Substitutions in a nanobody designed against ribosomal protein L17

The target was 50S ribosomal protein L17 from Candidatus Hepatoplasma crinochetorum.

Target sequence: MANKNPAQRQSNVHDFARTERIERNQLTDLIIHEKLVTNHRKAKELQKRMDHLITIAKRDDLHGRREVAKVLRNVKVTVNKKEKTVLQKLFEDIAPKYKDRNGGYTRVLKYGNRKGDNSPISIIIFT

Starting nanobody, numbered sequentially rather than by an antibody scheme: QVQLQESGGGLVQAGGSLRLTCALSERNIILYRMGWFRQPPGKEREFVASLRVIDGITHYTDSVKGRFTISRDNAENTLYLQMNSLKTEDTAVYYCAAKEIGLSDDPEDYDYWGQGTQVTVSS

Predicted complex (target, then binder):
Amino acid sequence: MANKNPAQRQSNVHDFARTERIERNQLTDLIIHEKLVTNHRKAKELQKRMDHLITIAKRDDLHGRREVAKVLRNVKVTVNKKEKTVLQKLFEDIAPKYKDRNGGYTRVLKYGNRKGDNSPISIIIFT
Amino acid sequence: QVQLQESGGGLVQAGGSLRLTCALSERNIILYRMGWFRQPPGKEREFVASLRVIDGITHYTDSVKGRFTISRDNAENTLYLQMNSLKTEDTAVYYCAAKEIGLSDDPEDYDYWGQGTQVTVSS
């Protein structure tokens, strides 16, 4: 007897895809604004993913650029009054600041609770 | 919306000290980076020091490390630059500046600026 539930598995697949889409947008927004306010659990999850992207970006090779490009949205941002992509900002302006550090590129700080559901709110920033 | 006012500049002999003060109009600055910049005679404005308000992390340009200290007084809503062991090359108009939190200390990324205070270091 198969233990799989095809309908439940399809629902789980859609939930994972939606979660990944949201996280890709949030990672992109974090690079654009250099801050992100979200619930504490999500902030810690994004911290892990962003630290991984910065680790890749520090090597600054073609493979790394292609891998990060699959995650980040193709969006333009202004840096020093010059327009560049979010990918360019990560590789050229953010990651180089961490050349002498291994890990710990982001920090999650408590930022209160939401009144409605009392969920912990946090801010994630680059260190 | 953030208004900044510098004071404490003046004439000082090389080796001397000055303390610059920057008064802030806005108290809700937890998500701001504050900075000191300077414009030497005939040169472009350059970075001196910055402080990230939320966690107090500071950065300094190499030429001032060990001599200058950026600090903040929460109660007085004031930013300070303590300048010790002053050199003639420190002569400049000093500016207090602010931006929303972020990594960059480039002057072009700072949104709010004071009027400047003259510091002159004589030999």
């Amino acid at each position: 007897m198969a233990n799989k539930n095809p309908a439940q598995r399809q629902s789980n697949v859609h939930d994972f895809a939606r979660t990944e889409r949201i996280e890709r947008n949030q990672l992109t927004d974090l690079i654009i604004h250099e801050k992100l306010v979200t619930n504490h659990r999500k902030a810690k999850e994004l911290q892990k993913r962003m630290d991984h992207l910065i680790t890749i970006a520090k090597r600054d090779d073609l493979h790394g650029r292609r891998e990060v490009a699959k995650v980040l949205r193709n969006v333009k941002v202004t840096v020093n009054k010059k327009e560049k992509t979010v990918l360019q900002k990560l590789f050229e302006d953010i990651a180089p600041k961490y050349k002498d550090r291994n890990g710990g590129y982001t920090r999650v700080l408590k930022y209160g609770n939401r009144k409605g559901d009392n969920s912990p709110i946090s801010i994630i920033i680059f260190t | 919306q953030v208004q900044l006012q510098e004071s404490g500049g003046g004439l000082v002999q090389a080796g001397g000290s000055l303390r610059l003060t920057c008064a802030l109009s806005e108290r809700n600055i937890i998500l701001y980076r504050m900075g000191w910049f300077r414009q030497p005679p005939g040169k472009e404005r350059e970075f001196v020091a910055s402080l990230r308000v939320i966690d107090g992390i500071t950065h300094y340009t190499d030429s001032v490390k060990g001599r200058f200290t950026i600090s903040r007084d929460n109660a007085e809503n004031t930013l300070y630059l303590q300048m010790n062991s002053l050199k003639t090359e420190d002569t400049a108009v000093y500016y207090c500046a602010a931006k929303e939190i972020g990594l960059s200390d480039d002057p072009e990324d700072y949104d709010y600026w004071g009027q400047g205070t003259q510091v002159t270091v004589s030999s």

All structures and outcomes below were computed predictions, untested by experiment.

Step 1. Gly102Met with Ser104Asn, both in the binder's CDR3, appeared neutral for predicted binding. Met102 rested against target Glu34, which glycine had only brushed, and Asn104 hydrogen-bonded to target Lys97. However, the pose shifted: in CDR2, Arg52 lost its hydrogen bond to the backbone of target Phe126, Asp55 lost its salt bridge to target Arg107, and Ile54 changed partners. Gains and losses may have cancelled, and the starting design remained the running best.

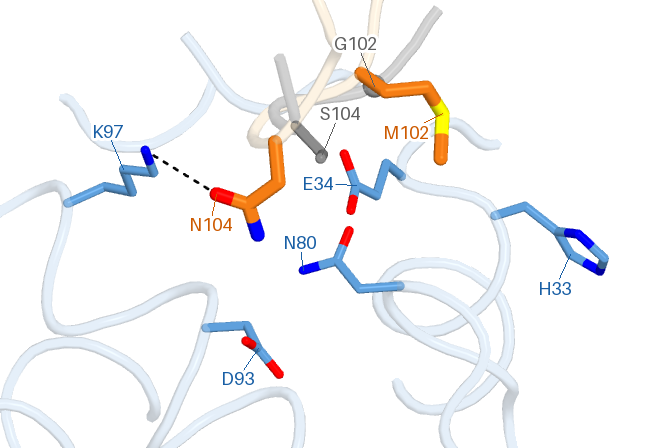
Gly102Met and Ser104Asn near target Glu34 and Lys97, with old side chains gray, new ones orange and target residues blue. Here and below, any dashes link polar atoms that lie close in one sampled model; the discussion ignores those that don't recur across predictions.

Step 2. For Arg52Ser in CDR2 with Ser104Arg in CDR3, the result was far poorer predicted binding. Arg52 had lain against target Ile125 and bonded to the Phe126 backbone, whereas Ser104 had no stable partner. The variant could not be placed reliably. Serine's short reach was a possible cause, but the added arginine could also have contributed.

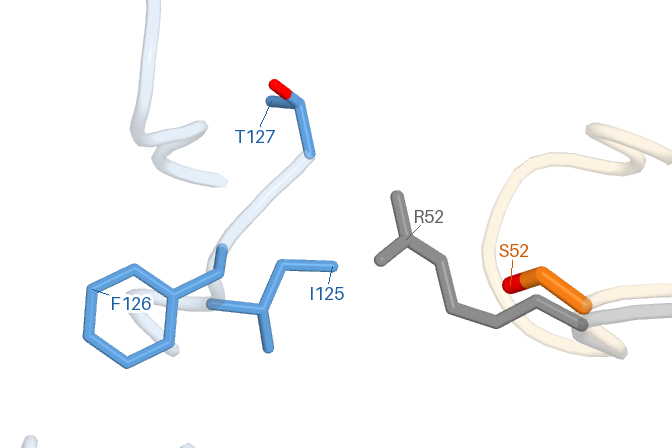
Arg52Ser, overlaid on the earlier pose, with target Ile125, Phe126 and Thr127.

Step 3. The interaction made by the Ser104Asp and Asp109Thr variant was predicted to lose strength against the running best. These substitutions moved a negative charge within CDR3. Ser104 had made no lasting contact and Asp109 only grazed target Asn80, so the old contacts did not explain the loss, and the new pose was too uncertain to interpret.

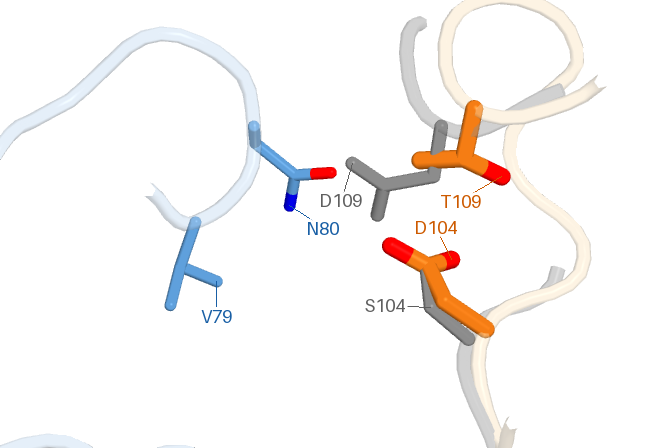
Ser104Asp and Asp109Thr with target Val79 and Asn80.

Step 4. With Glu100Asp and Leu103Ala in CDR3, modelled binding became much worse, and no dependable pose emerged. Glu100 had formed a salt bridge with target Lys35, while Leu103 had lain against target Lys97 and Phe126. Aspartate kept the charge with less reach, and alanine removed most of a hydrophobic side chain. Either shortening could have undermined the loop's hold.

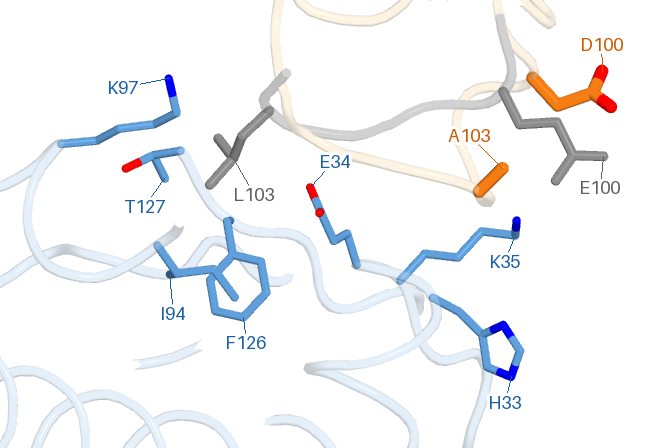
Glu100Asp and Leu103Ala, overlaid on the earlier pose, with target Glu34, Lys35, Lys97 and Phe126.

Step 5. Ile54Pro in CDR2 with Asp109Met in CDR3 appeared to compromise predicted binding severely. Ile54 had made a hydrophobic contact with Leu109 on a target strand, and binder Asp109 had been peripheral. The variant's placement was unresolved. Proline might have distorted CDR2 or covered the strand less well, although its effect could not be separated from that of the methionine.

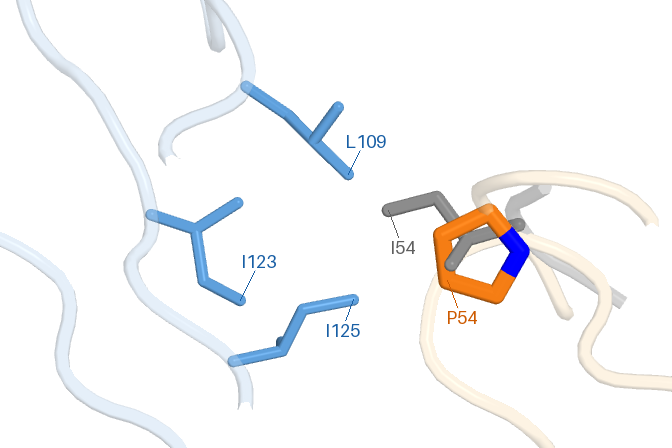
Ile54Pro with target Leu109, Ile123 and Ile125.

Step 6. The outcome of Met34Leu in CDR1 was essentially unaffected predicted binding. Neither side chain engaged the target consistently, so this exchange of similarly sized hydrophobic residues probably mattered little to the interface. It was not carried forward.

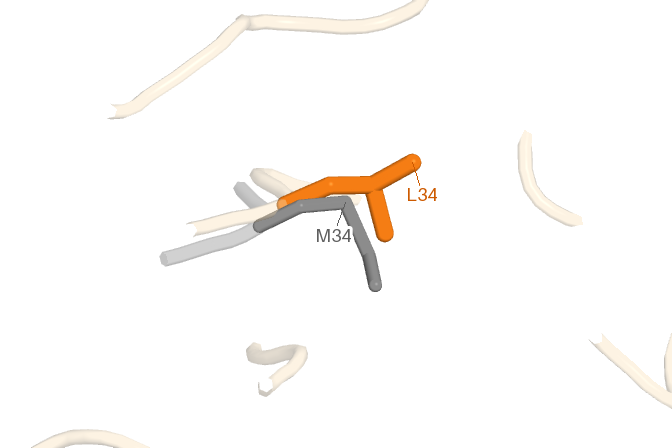
Met34Leu, with no target residue close enough to be drawn.

Step 7. The variant carrying Arg33Gln in CDR1 and Asp105Asn in CDR3 gained predicted strength and became the running best. Neither position held a stable target contact before or after, and binder Ile101 lost its contact with target Lys35, so the contacts did not account for the gain. Replacing opposite charges with neutral amides may have altered the loops indirectly, but neither substitution could be credited alone.

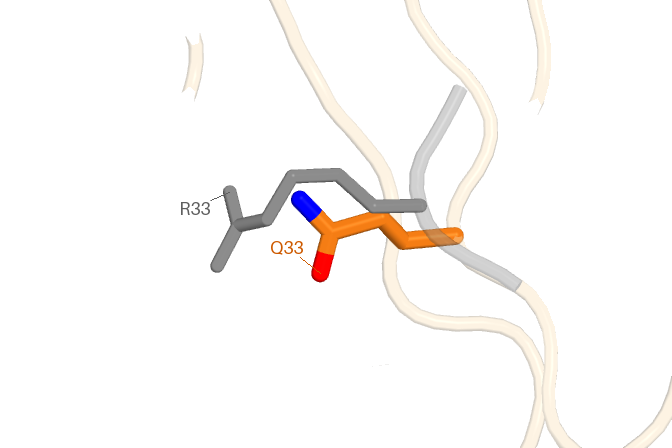
Arg33Gln, with no target residue near enough to be shown.

Step 8. When Ile54Tyr in CDR2 was combined with Asp109Thr in CDR3, expected binding fell sharply, with no trustworthy pose. Tyrosine might have been too bulky for the place Ile54 occupied against target Leu109. However, binder Asp109, which only skimmed target Asn80, had also been replaced in the weaker variants of steps 3 and 5, so the cause remained ambiguous.

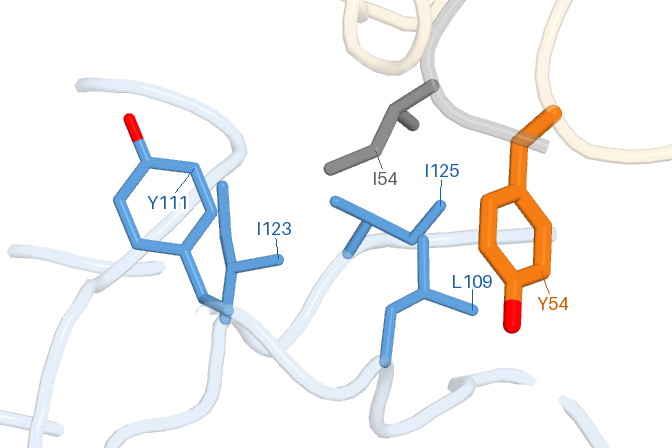
Ile54Tyr with target Leu109, Tyr111, Ile123 and Ile125.

Step 9. Ile30Leu in CDR1 appeared to make little difference to predicted binding. Leucine settled against the ring of target Tyr111, which isoleucine had hardly reached. The closer hydrophobic contact brought no evident benefit, and the running best kept Ile30.

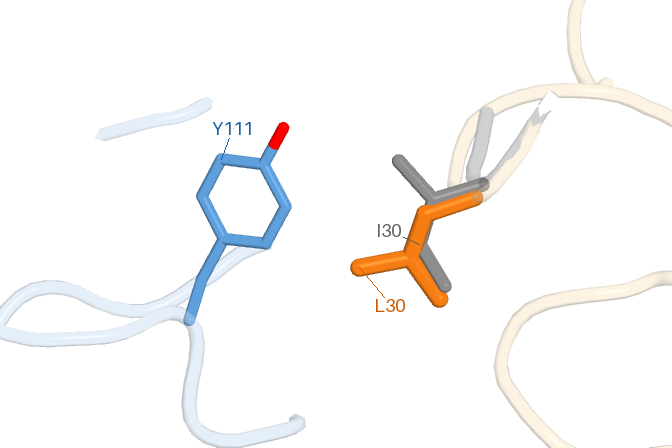
Ile30Leu with target Tyr111.

Step 10. For Ile57Gly in CDR2, the result was improved predicted binding. Ile57 had been in marginal contact with target Arg107, and glycine had no stable partner. Elsewhere, binder Ile54 reached target Ile123, Ile101 regained target Lys35, and Leu103 reached target Tyr98, while Arg52 lost its bond to the Phe126 backbone. Removing a branched side chain may have let the loops seat more closely. Gly57 joined Gln33 and Asn105 in the running best.

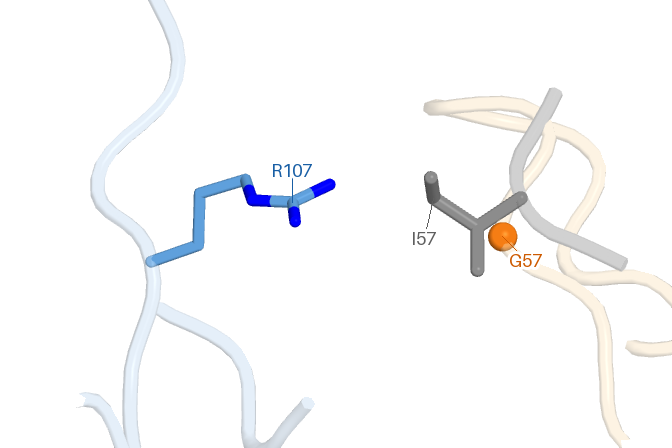
Ile57Gly with target Arg107.

Step 11. The interaction made by the Gly102Gln variant was predicted to be far weaker than that of the running best. Gly102 had sat just within reach of target Glu34, between the CDR3 contact residues Ile101 and Leu103, and the variant had no credible placement. Glycine's small size or flexibility may have suited this spot, although methionine had been tolerated in step 1 alongside Ser104Asn and a shifted pose.

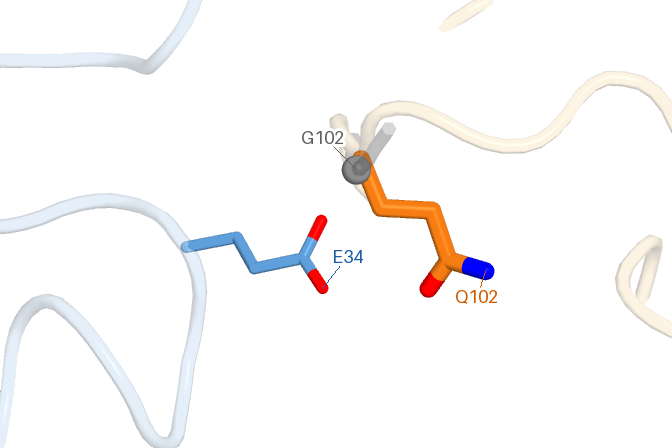
Gly102Gln with target Glu34.

Step 12. With Arg52Asn in CDR2 and Glu108Asp in CDR3, modelled binding deteriorated greatly and the pose became uncertain. In the running best, Arg52 lay along target Ile125 and Thr127, close to the like charge of Arg107, while Glu108 only brushed target Asn80. Any relief of repulsion was apparently outweighed, perhaps by the loss of arginine's long side chain, though the shortening at position 108 could not be excluded.

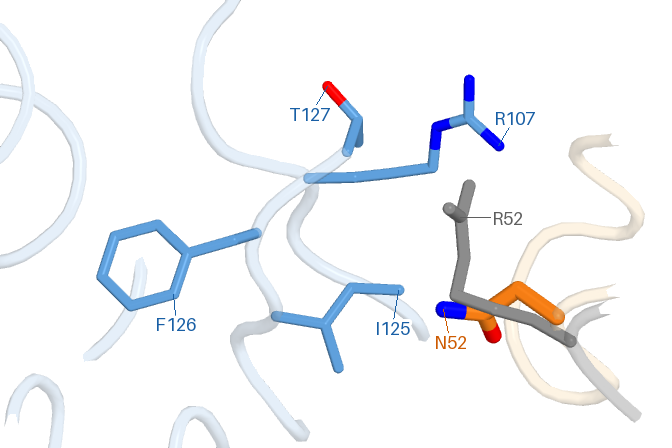
Arg52Asn, overlaid on the earlier pose, with target Arg107, Ile125 and Thr127.

Step 13. Gly102Arg in CDR3 appeared to impair predicted binding heavily. Arginine made fuller contact with target Glu34 than glycine had, but formed no salt bridge despite the opposite charges, and neighbouring Ile101 lost target Lys35. Together with step 11, this suggested that a long polar side chain here disturbed the loop's fit.

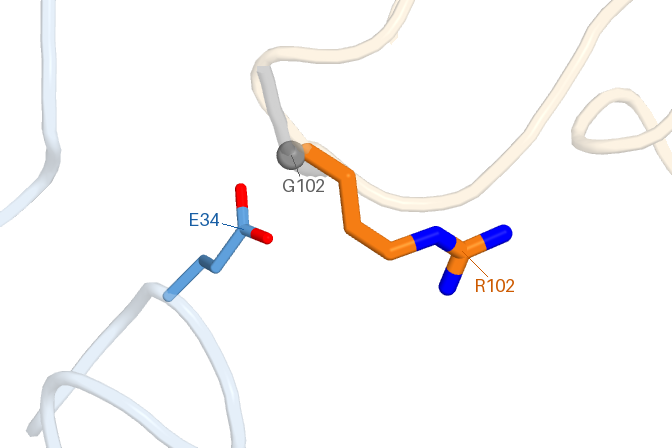
Gly102Arg with target Glu34.

Step 14. The outcome of Leu103Gly with Asp109Val, both in CDR3, was much poorer predicted binding. Gly103 kept the backbone hydrogen bond to target Glu34 but gave up leucine's contacts with target Ile94, Lys97, Tyr98 and Phe126. Val109 had no stable partner. Binder Arg52 recovered its bond to the Phe126 backbone, but Asp55 lost target Leu109 and Ile101 lost target Ile125. Vacating the largely hydrophobic patch was the likeliest cause, though it was not isolated.

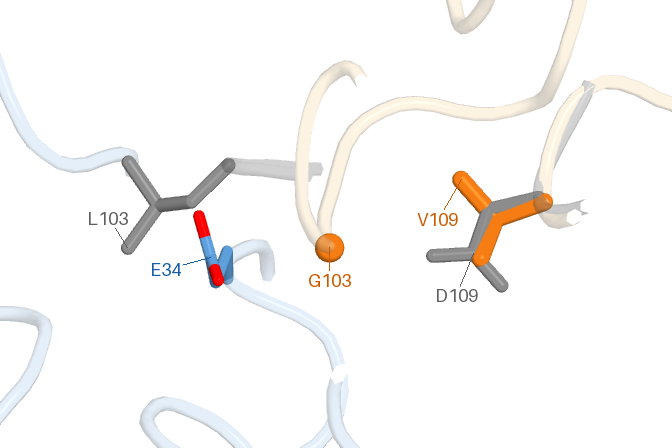
Leu103Gly and Asp109Val with target Glu34, the old binder overlaid on the new pose.

Step 15. The Asp55Ser variant lost a great deal of predicted strength against the running best. In CDR2, Asp55 had formed a salt bridge with target Arg107 and rested on Leu109, whereas the shorter, uncharged serine scarcely reached either. Binder Arg52 no longer lay close to Arg107, and Leu103 gained contact with target Glu34 but lost Tyr98. This single substitution pointed to the salt bridge as an important anchor.

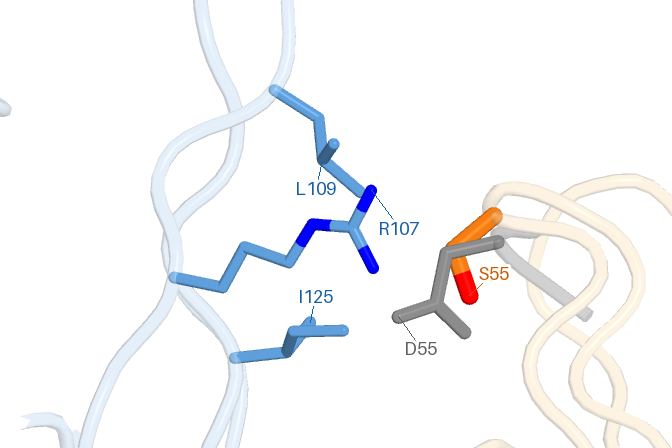
Asp55Ser with target Arg107, Leu109 and Ile125.

Step 16. With Leu103His in CDR3, expected binding became far worse. Histidine kept the backbone bond to target Glu34 and added a further hydrogen bond to it, but lay against Glu34 and Asp93 instead of Ile94, Lys97, Tyr98 and Phe126. Binder Ile101 lost target Lys35 and Ile125, and Arg52 approached the like charge of target Lys97. The new polar contacts apparently could not replace leucine's hydrophobic fit.

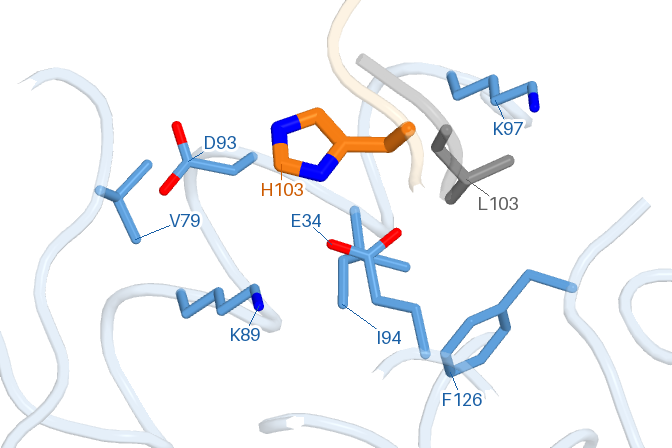
Leu103His with target Glu34, Asp93, Ile94, Lys97 and Phe126.

Step 17. Ile101Met with Leu103Ile in CDR3 appeared to reduce predicted binding drastically. Met101 retained target Lys35 but lost Ile125. Ile103 kept its backbone bond and its contacts with target Ile94 and Lys97, but exchanged Tyr98 and Phe126 for Glu34 and Asp93. The pose shifted, and binder Asp55 left target Leu109. Because both replacements were hydrophobic, side-chain shape probably mattered at one or both positions.

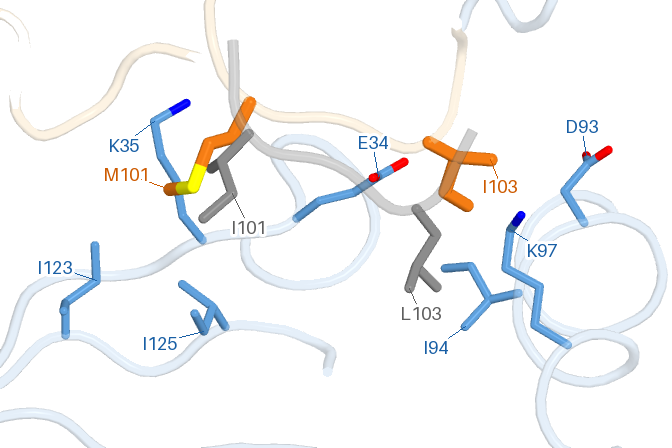
Ile101Met and Leu103Ile with target Lys35, Asp93, Ile94, Lys97 and Ile125.

Step 18. For Arg52Asp in CDR2 with Leu103Phe in CDR3, the result was far poorer predicted binding, without an interpretable pose. Aspartate offered a charge complementary to target Arg107 but lacked the length that arginine had laid along Ile125 and Thr127. Phenylalanine may have fitted poorly in leucine's place beside target Tyr98 and Phe126. Their contributions could not be separated.

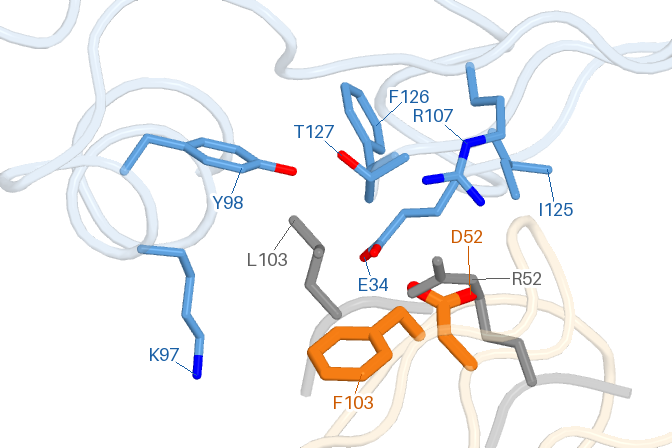
Arg52Asp and Leu103Phe, overlaid on the earlier pose, with target Tyr98, Arg107, Ile125 and Phe126.

The best design overall was that of step 10, carrying Arg33Gln, Ile57Gly and Asp105Asn. Its interface was modelled with confidence, and its predicted binding was far better than that of the starting design.

Final sequence: QVQLQESGGGLVQAGGSLRLTCALSERNIILYQMGWFRQPPGKEREFVASLRVIDGGTHYTDSVKGRFTISRDNAENTLYLQMNSLKTEDTAVYYCAAKEIGLSNDPEDYDYWGQGTQVTVSS

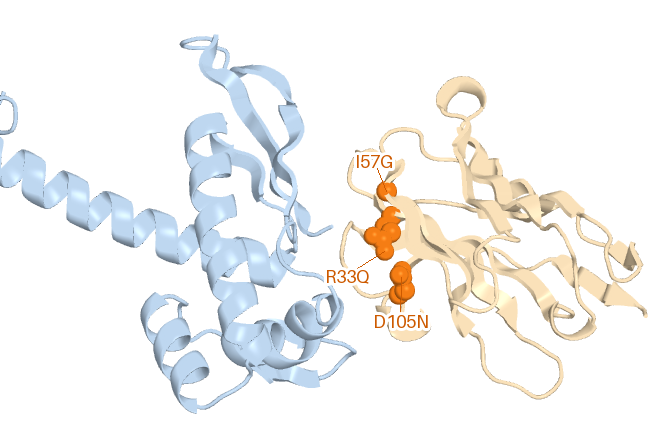
The final complex, with the target pale blue, the binder pale orange and side chains that differ from the start as orange spheres.

Against this target, the predictions favored leucine at binder position 103, with its backbone bonded to target Glu34 and its side chain against Ile94, Lys97, Tyr98 and Phe126. They also favored an acidic residue at position 55, paired with target Arg107. Supporting contacts came from aliphatic Leu31, Ile54 and Ile101 on the target strands bearing Leu109, Tyr111, Ile123 and Ile125, from the long Arg52 along target Ile125 and Thr127, and from acidic Glu100 opposite target Lys35. Evidence for these was weaker, since none was replaced alone.

Gains came from positions with little or no direct contact: glycine at 57, and neutral amides at 33 and 105 together. The predictions disfavored glutamine or arginine in place of Gly102, loss of the Asp55 charge, and every variant that replaced Leu103, Arg52, Ile54 or Asp109, although the latter three were changed only in combinations. Added contacts were not favored when they came at the expense of the hydrophobic fit and salt bridges already present.